Biochemist: What is the target, and where does the binder sit?

Structural biologist: It is YhcF, a GntR-family DNA-binding transcriptional regulator from Arcanobacterium phocae, possibly just one domain of it. The site is a strand near its N-terminus, with neighbouring helices and loops.

Biochemist: Here is the target sequence: MESEPHIIVIDNSQNALPPYKQIRSQVASMIVAGHLSSGHVLPTIRDLARDLRLAPGTITRAYKELEAEGLVVMAGRRGTMVAETIPENIRVPDEIDQKARDIIEVAKELDFPIERLAAHLRLLARQT

And the starting design, a 92-residue minibinder: HEEEDEEEETEEEKEAVEYFLARLKKYAKKFAKAKTLDEAMELASKMEDAYRRAMSVISPKNKKRRRYVRRVFREIVKELREQGGPFQITAI

Structural biologist: All the structures and outcomes are computed, and none is confirmed by experiment. We compare each step with the parent, the best design so far.

Biochemist: What do the binder mutations E82D and A91L do?

Structural biologist: They are predicted to strengthen binding, and both enter the parent. Position 82, in the binder's third helix, only grazes target Arg53 either way. In the binder's strand, Ala91 hardly reaches the target, whereas leucine rests against its Pro5 and Ile7. That hydrophobic contact plausibly helps, though binder Tyr51 and Arg70 also gain interactions with target Glu4.

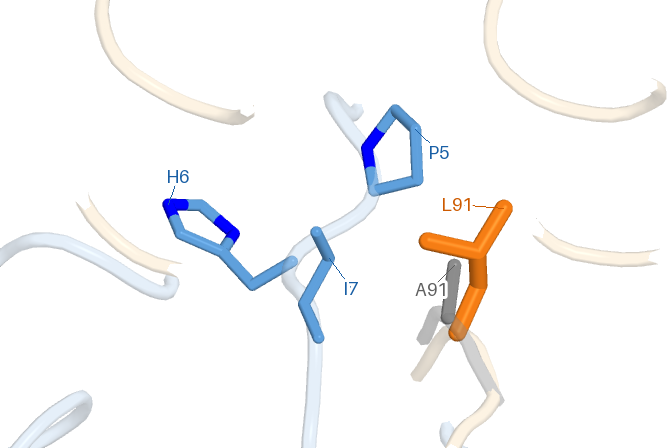
A91L beside target Pro5, His6 and Ile7, with the old side chain gray, the new one orange and target residues blue. Here and below, any dashes link polar atoms that lie close in one sampled model; some don't hold up in repeat predictions, and the text doesn't count them.

Biochemist: Next, E48W with T90Y?

Structural biologist: Predicted affinity is far lower, so the parent stays. In the second helix, tryptophan trades Glu48's hydrogen bond to the target's Ile7 backbone for one to Pro5. In the strand, tyrosine loses Thr90's hydrogen bond to target Asp51, and binder Arg81 loses its bonds to Asp51 and Arg53. Bulk may disrupt this polar cluster, but either mutation could be responsible.

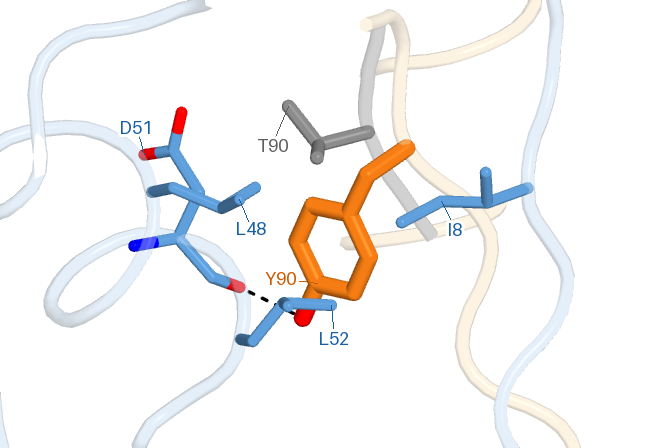
T90Y with target Ile8, Leu48, Asp51 and Leu52.

Biochemist: And R52D with Q88P?

Structural biologist: Predicted binding is essentially unchanged, and neither is kept. Arg52, in the binder's second helix, only brushes target His6, so aspartate has little to lose. Proline at strand position 88 retains the backbone hydrogen bond to target Ile10 and the contact with Leu52, adding packing against Ile10 and Arg53.

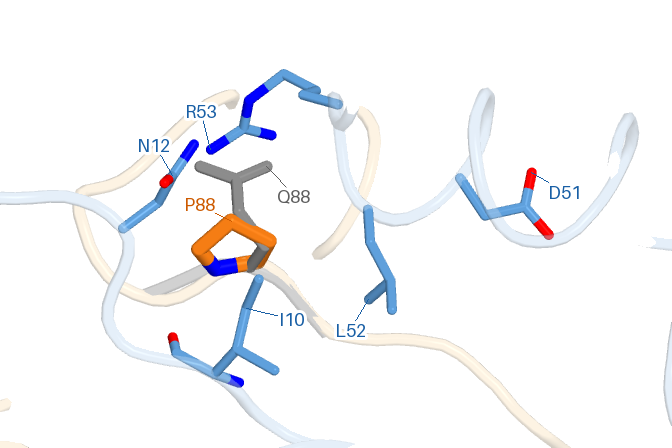
Q88P among target Ile10, Asn12, Asp51, Leu52 and Arg53.

Biochemist: What about L37F and Q88K?

Structural biologist: Predicted affinity holds level, so the parent stands. Leu37, in the second helix, touches target Asp11, and phenylalanine also reaches Val9. Lys88 adds hydrogen bonds to the target backbone at Leu52 and Arg53. Binder Glu48 loses packing against target Ile7, which might offset these gains.

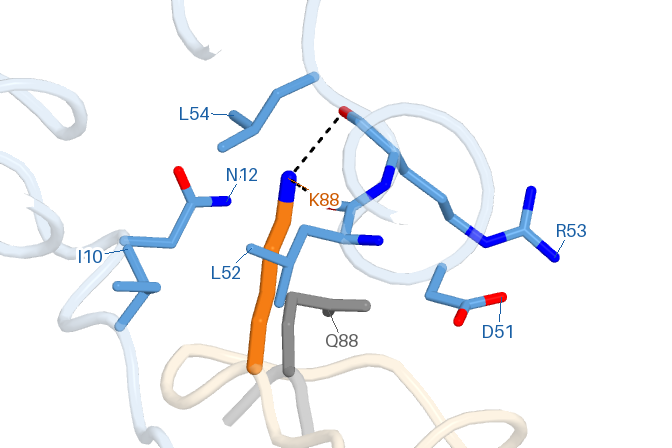
Q88K near target Ile10, Asn12, Leu52 and Arg53.

Biochemist: How do G84D and I92W fare?

Structural biologist: They are predicted to weaken binding and are dropped. Asp84, in a binder loop, forms a salt bridge with target Arg53, which glycine merely skirts. Ile92, ending the binder's strand, nestles against target Ile8, Met30 and Pro43. Tryptophan extends to Val27, Leu36, Tyr63 and others. The added contacts don't explain the decline, although crowding or the loss of a flexible glycine might.

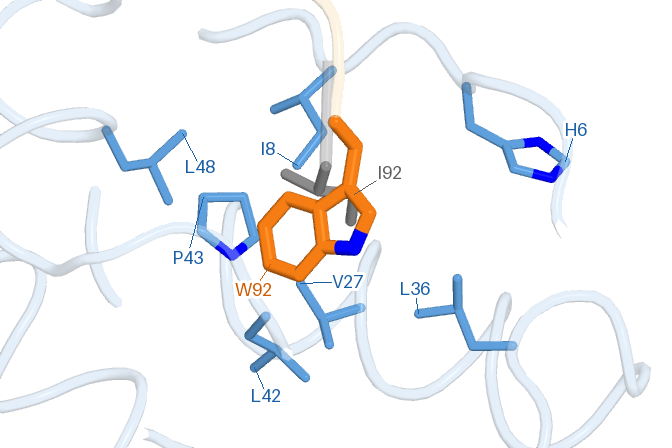
I92W among target residues including Ile8, Val27, Leu36 and Pro43.

Biochemist: Take L37R with R52Y.

Structural biologist: The prediction barely moves, and we keep the parent. Arg37 lies against target Asp11 as leucine does, without forming a salt bridge. Tyr52 gains packing with target Glu4 and His6 and hydrogen bonds to His6 and the Pro5 backbone, while neighbouring binder Tyr51 loses packing with Glu4.

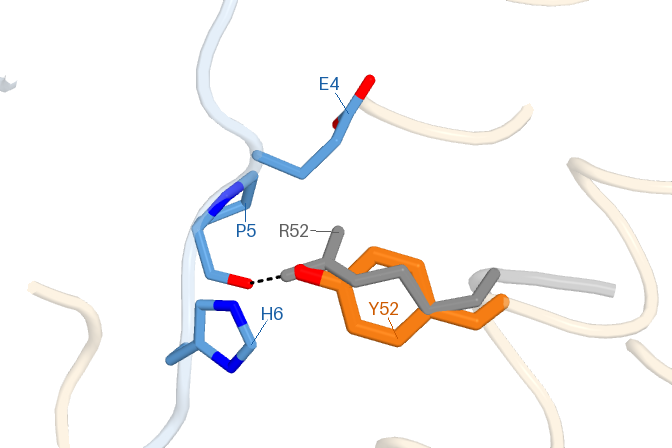
R52Y beside target Glu4, Pro5 and His6.

Biochemist: And R52D again, now with Q88N?

Structural biologist: Predicted affinity is about the same, so neither is retained. Asp52 again finds no lasting partner. Asn88 preserves the backbone bond to target Ile10 and adds a hydrogen bond to the Leu52 backbone. Position 88 may be tolerant because its strand pairing uses main-chain atoms.

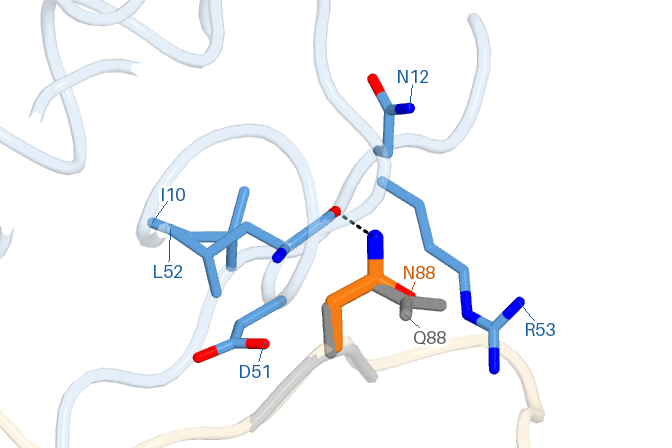
Q88N with target Ile10, Asn12, Asp51, Leu52 and Arg53.

Biochemist: What happens with Y51L and F87R?

Structural biologist: No real change in binding is predicted, and the parent stays. In the second helix, leucine cannot make Tyr51's hydrogen bond to target Glu4 and contacts Pro5 instead. In the strand, Phe87 lies against target Asp11, and arginine adds a salt bridge there. Binder Ala44 and Met47 lose contact with target Ile7, so gains and losses may cancel.

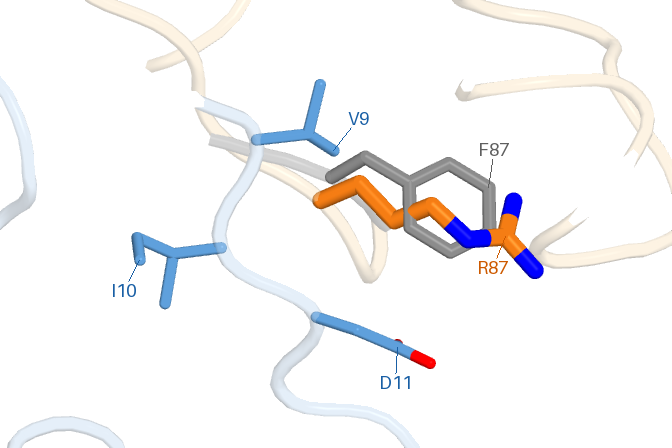
F87R next to target Val9, Ile10 and Asp11.

Biochemist: How about E48I with F87I?

Structural biologist: These leave predicted affinity where it is and are set aside. Ile48 still lies against target His6 and Ile7, but its hydrocarbon side chain cannot hydrogen-bond to the Ile7 backbone. Ile87 keeps the contact with target Asp11, suggesting that a ring is dispensable there.

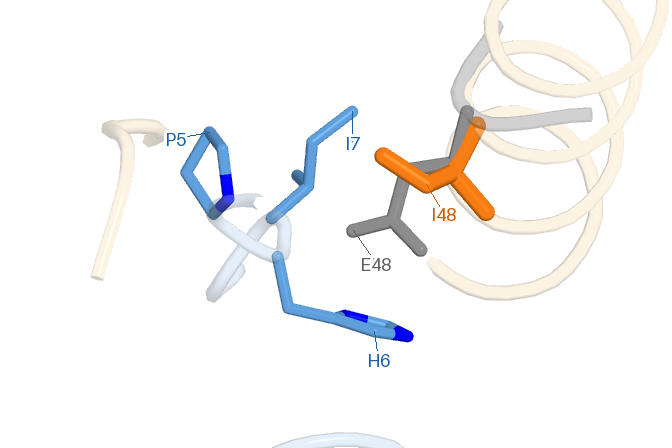
E48I against target Pro5, His6 and Ile7.

Biochemist: And L37F paired with F87Q?

Structural biologist: Binding is predicted to stay similar, so the parent is unchanged. Phe37 again reaches target Val9, while Gln87 largely lets go of Asp11. Either the two offset each other or neither matters much here.

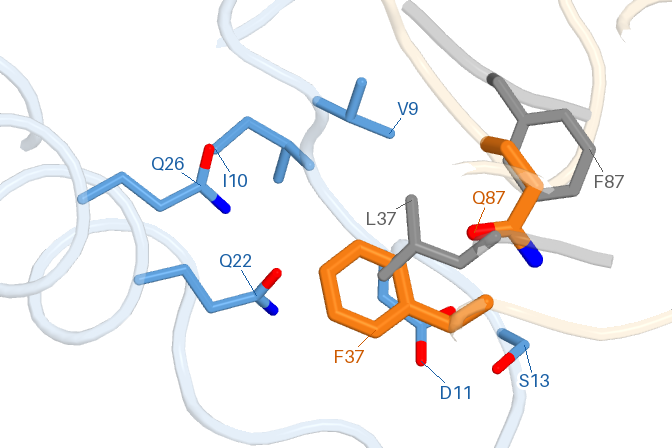
L37F and F87Q near target Val9, Ile10, Asp11, Gln22 and Gln26.

Biochemist: What do F31L and R70K do?

Structural biologist: They make little predicted difference and are not adopted. In the first helix, leucine loses Phe31's contact with target Val9. In the third, lysine loses Arg70's salt bridges to target Glu2 and Glu4. Those acids lie near the chain's end, where mobility and water may make ion pairs worth little.

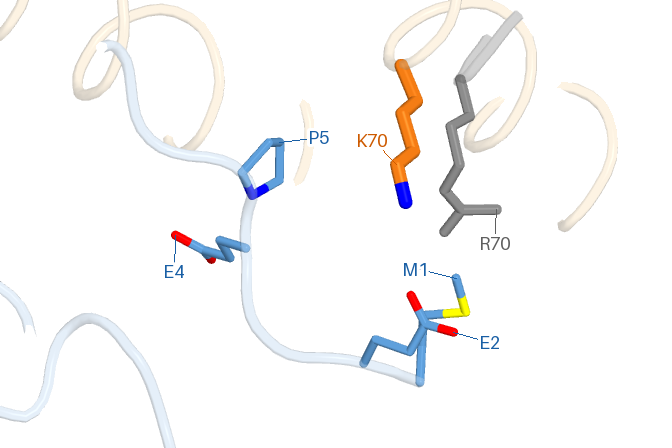
R70K with target Met1, Glu2, Glu4 and Pro5.

Biochemist: Suppose Q88K comes with L91A.

Structural biologist: Predicted affinity is lower, and the pair is rejected. Lys88 makes the same contacts as in its earlier, neutral step. Ala91 gives up the packing against target Pro5 and Ile7, and binder Tyr51 and Arg70 lose their hold on target Glu4. This reverses the first step's contact gains, pointing to Leu91 as the likely contributor.

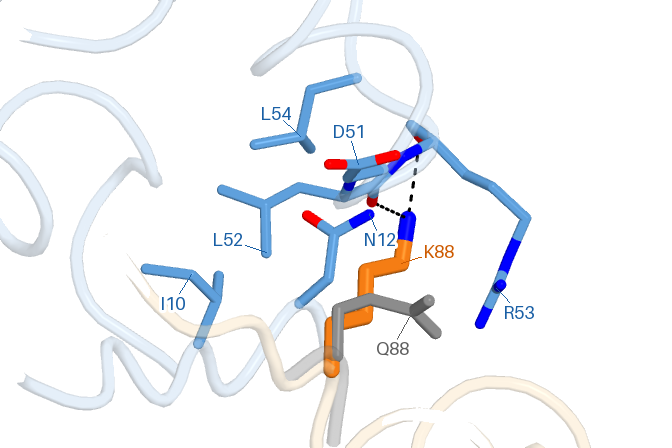
Q88K beside target Ile10, Asn12, Leu52 and Arg53.

Biochemist: Next, Y51W and R74Y?

Structural biologist: Predicted binding is comparable, so the parent remains. Trp51 exchanges the hydrogen bond to target Glu4 for contact with Pro5. In the third helix, Tyr74 settles against Pro5, which arginine only grazes, but binder Phe73 loses that proline. The rings may simply be trading places.

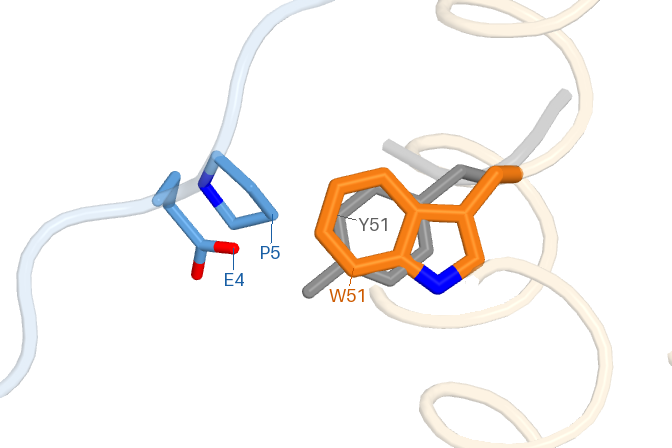
Y51W beside target Glu4 and Pro5.

Biochemist: What about M47V with I92Y?

Structural biologist: Together they are predicted to weaken binding, and neither stays. Val47, in the second helix, touches target Ile7 as methionine does. Tyr92 keeps the backbone bond to target His6 and spreads to Val27 and Leu36, while binder Glu48 and Phe73 lose packing against target Ile7 and Pro5, respectively. A large ring at 92 may shift the fit, though valine could also contribute.

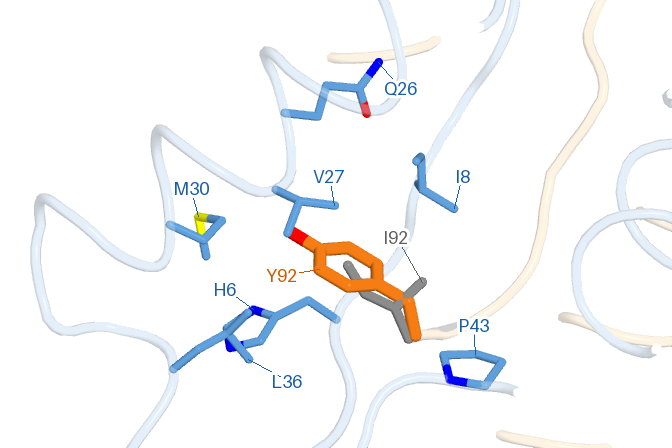
I92Y among target residues including His6, Ile8, Val27, Leu36 and Pro43.

Biochemist: And R81K with L91W?

Structural biologist: Predicted affinity falls, so we keep the parent. Lys81, in the third helix, reproduces arginine's salt bridge to target Asp51 and the backbone bond to Arg53. Trp91 touches target Pro5 but loses Ile7, making it the likelier cause. Its flat ring may fit between them less well than leucine.

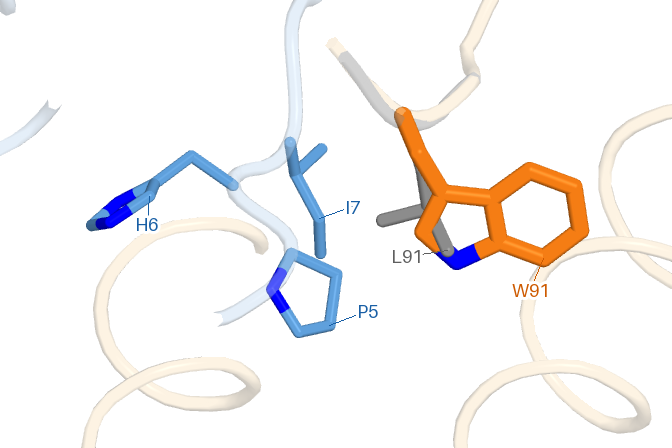
L91W with target Pro5, His6 and Ile7.

Biochemist: How does L37F do with E48Q?

Structural biologist: The pair is predicted to strengthen binding, and both join the parent. Phe37 extends leucine's contact with target Asp11 to Val9 and Ile10. Gln48 hydrogen-bonds to the target backbone at Pro5 as well as Ile7, which suits an amide able to both donate and accept. Since L37F appears in neutral steps, glutamine or the combination probably matters, but E48Q is never tested alone.

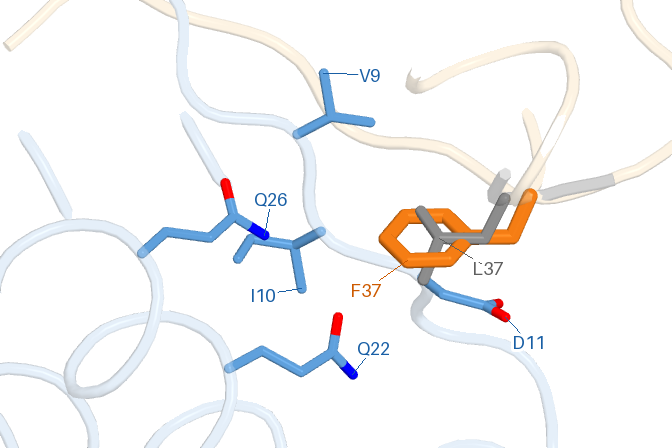
L37F near target Val9, Ile10, Asp11, Gln22 and Gln26.

Biochemist: And L91I with I92T?

Structural biologist: Predicted affinity is lower than the new parent's, so both are discarded. Ile91 retains target Pro5 and Ile7 and adds His6. Thr92 keeps its backbone bond but loses target Leu36 and Leu48, which Ile92 reaches in this parent. A smaller, polar residue probably serves that hydrophobic patch poorly, though the effects aren't separated.

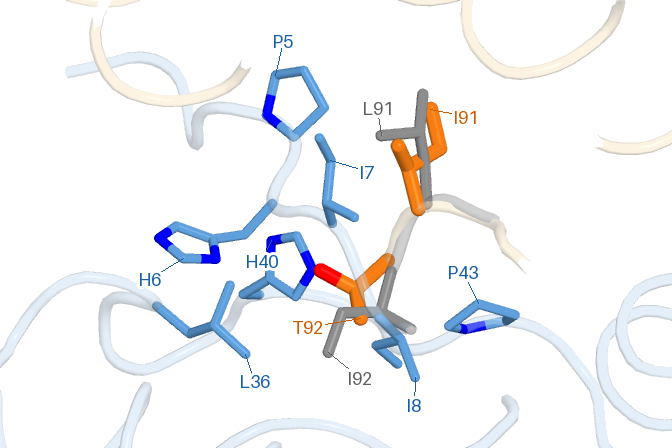
I92T and L91I with target residues including Pro5, Ile7, Ile8, Leu36 and Pro43.

Biochemist: Which design is best overall?

Structural biologist: The one carrying L37F, E48Q, E82D and A91L. Its modelled interface is confident, and its predicted affinity is higher than the starting design's. Its sequence is: HEEEDEEEETEEEKEAVEYFLARLKKYAKKFAKAKTFDEAMELASKMQDAYRRAMSVISPKNKKRRRYVRRVFREIVKELRDQGGPFQITLI

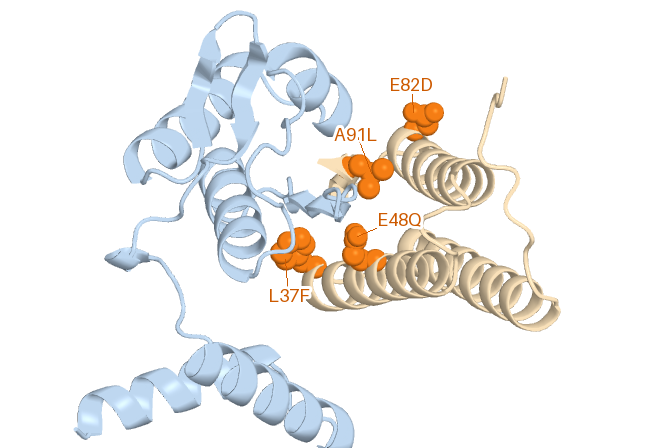
The final complex, with the target pale blue, the binder pale orange and side chains that differ from the start as orange spheres.

Biochemist: So what does this target want from a binder?

Structural biologist: The predictions favor a strand whose positions 88, 90 and 92 pair with the target backbone at Ile10, Ile8 and His6. Medium-sized aliphatic side chains suit its end: Leu91 against target Pro5 and Ile7, and Ile92 against Ile8, Leu36, Pro43 and Leu48. From the helices, the favored combination is Gln48 bonding to the target backbone and Phe37 covering target Val9. Near target Asp51, the best design keeps the small hydroxyl-bearing Thr90 and the positive Arg81.

Binder positions 51, 52, 87 and 88 look tolerant, and extra polar contacts there bring no evident predicted gain. Avoid alanine or tryptophan at 91, large rings or threonine at 92, and above all Trp48 with Tyr90, remembering that each warning comes from paired mutations.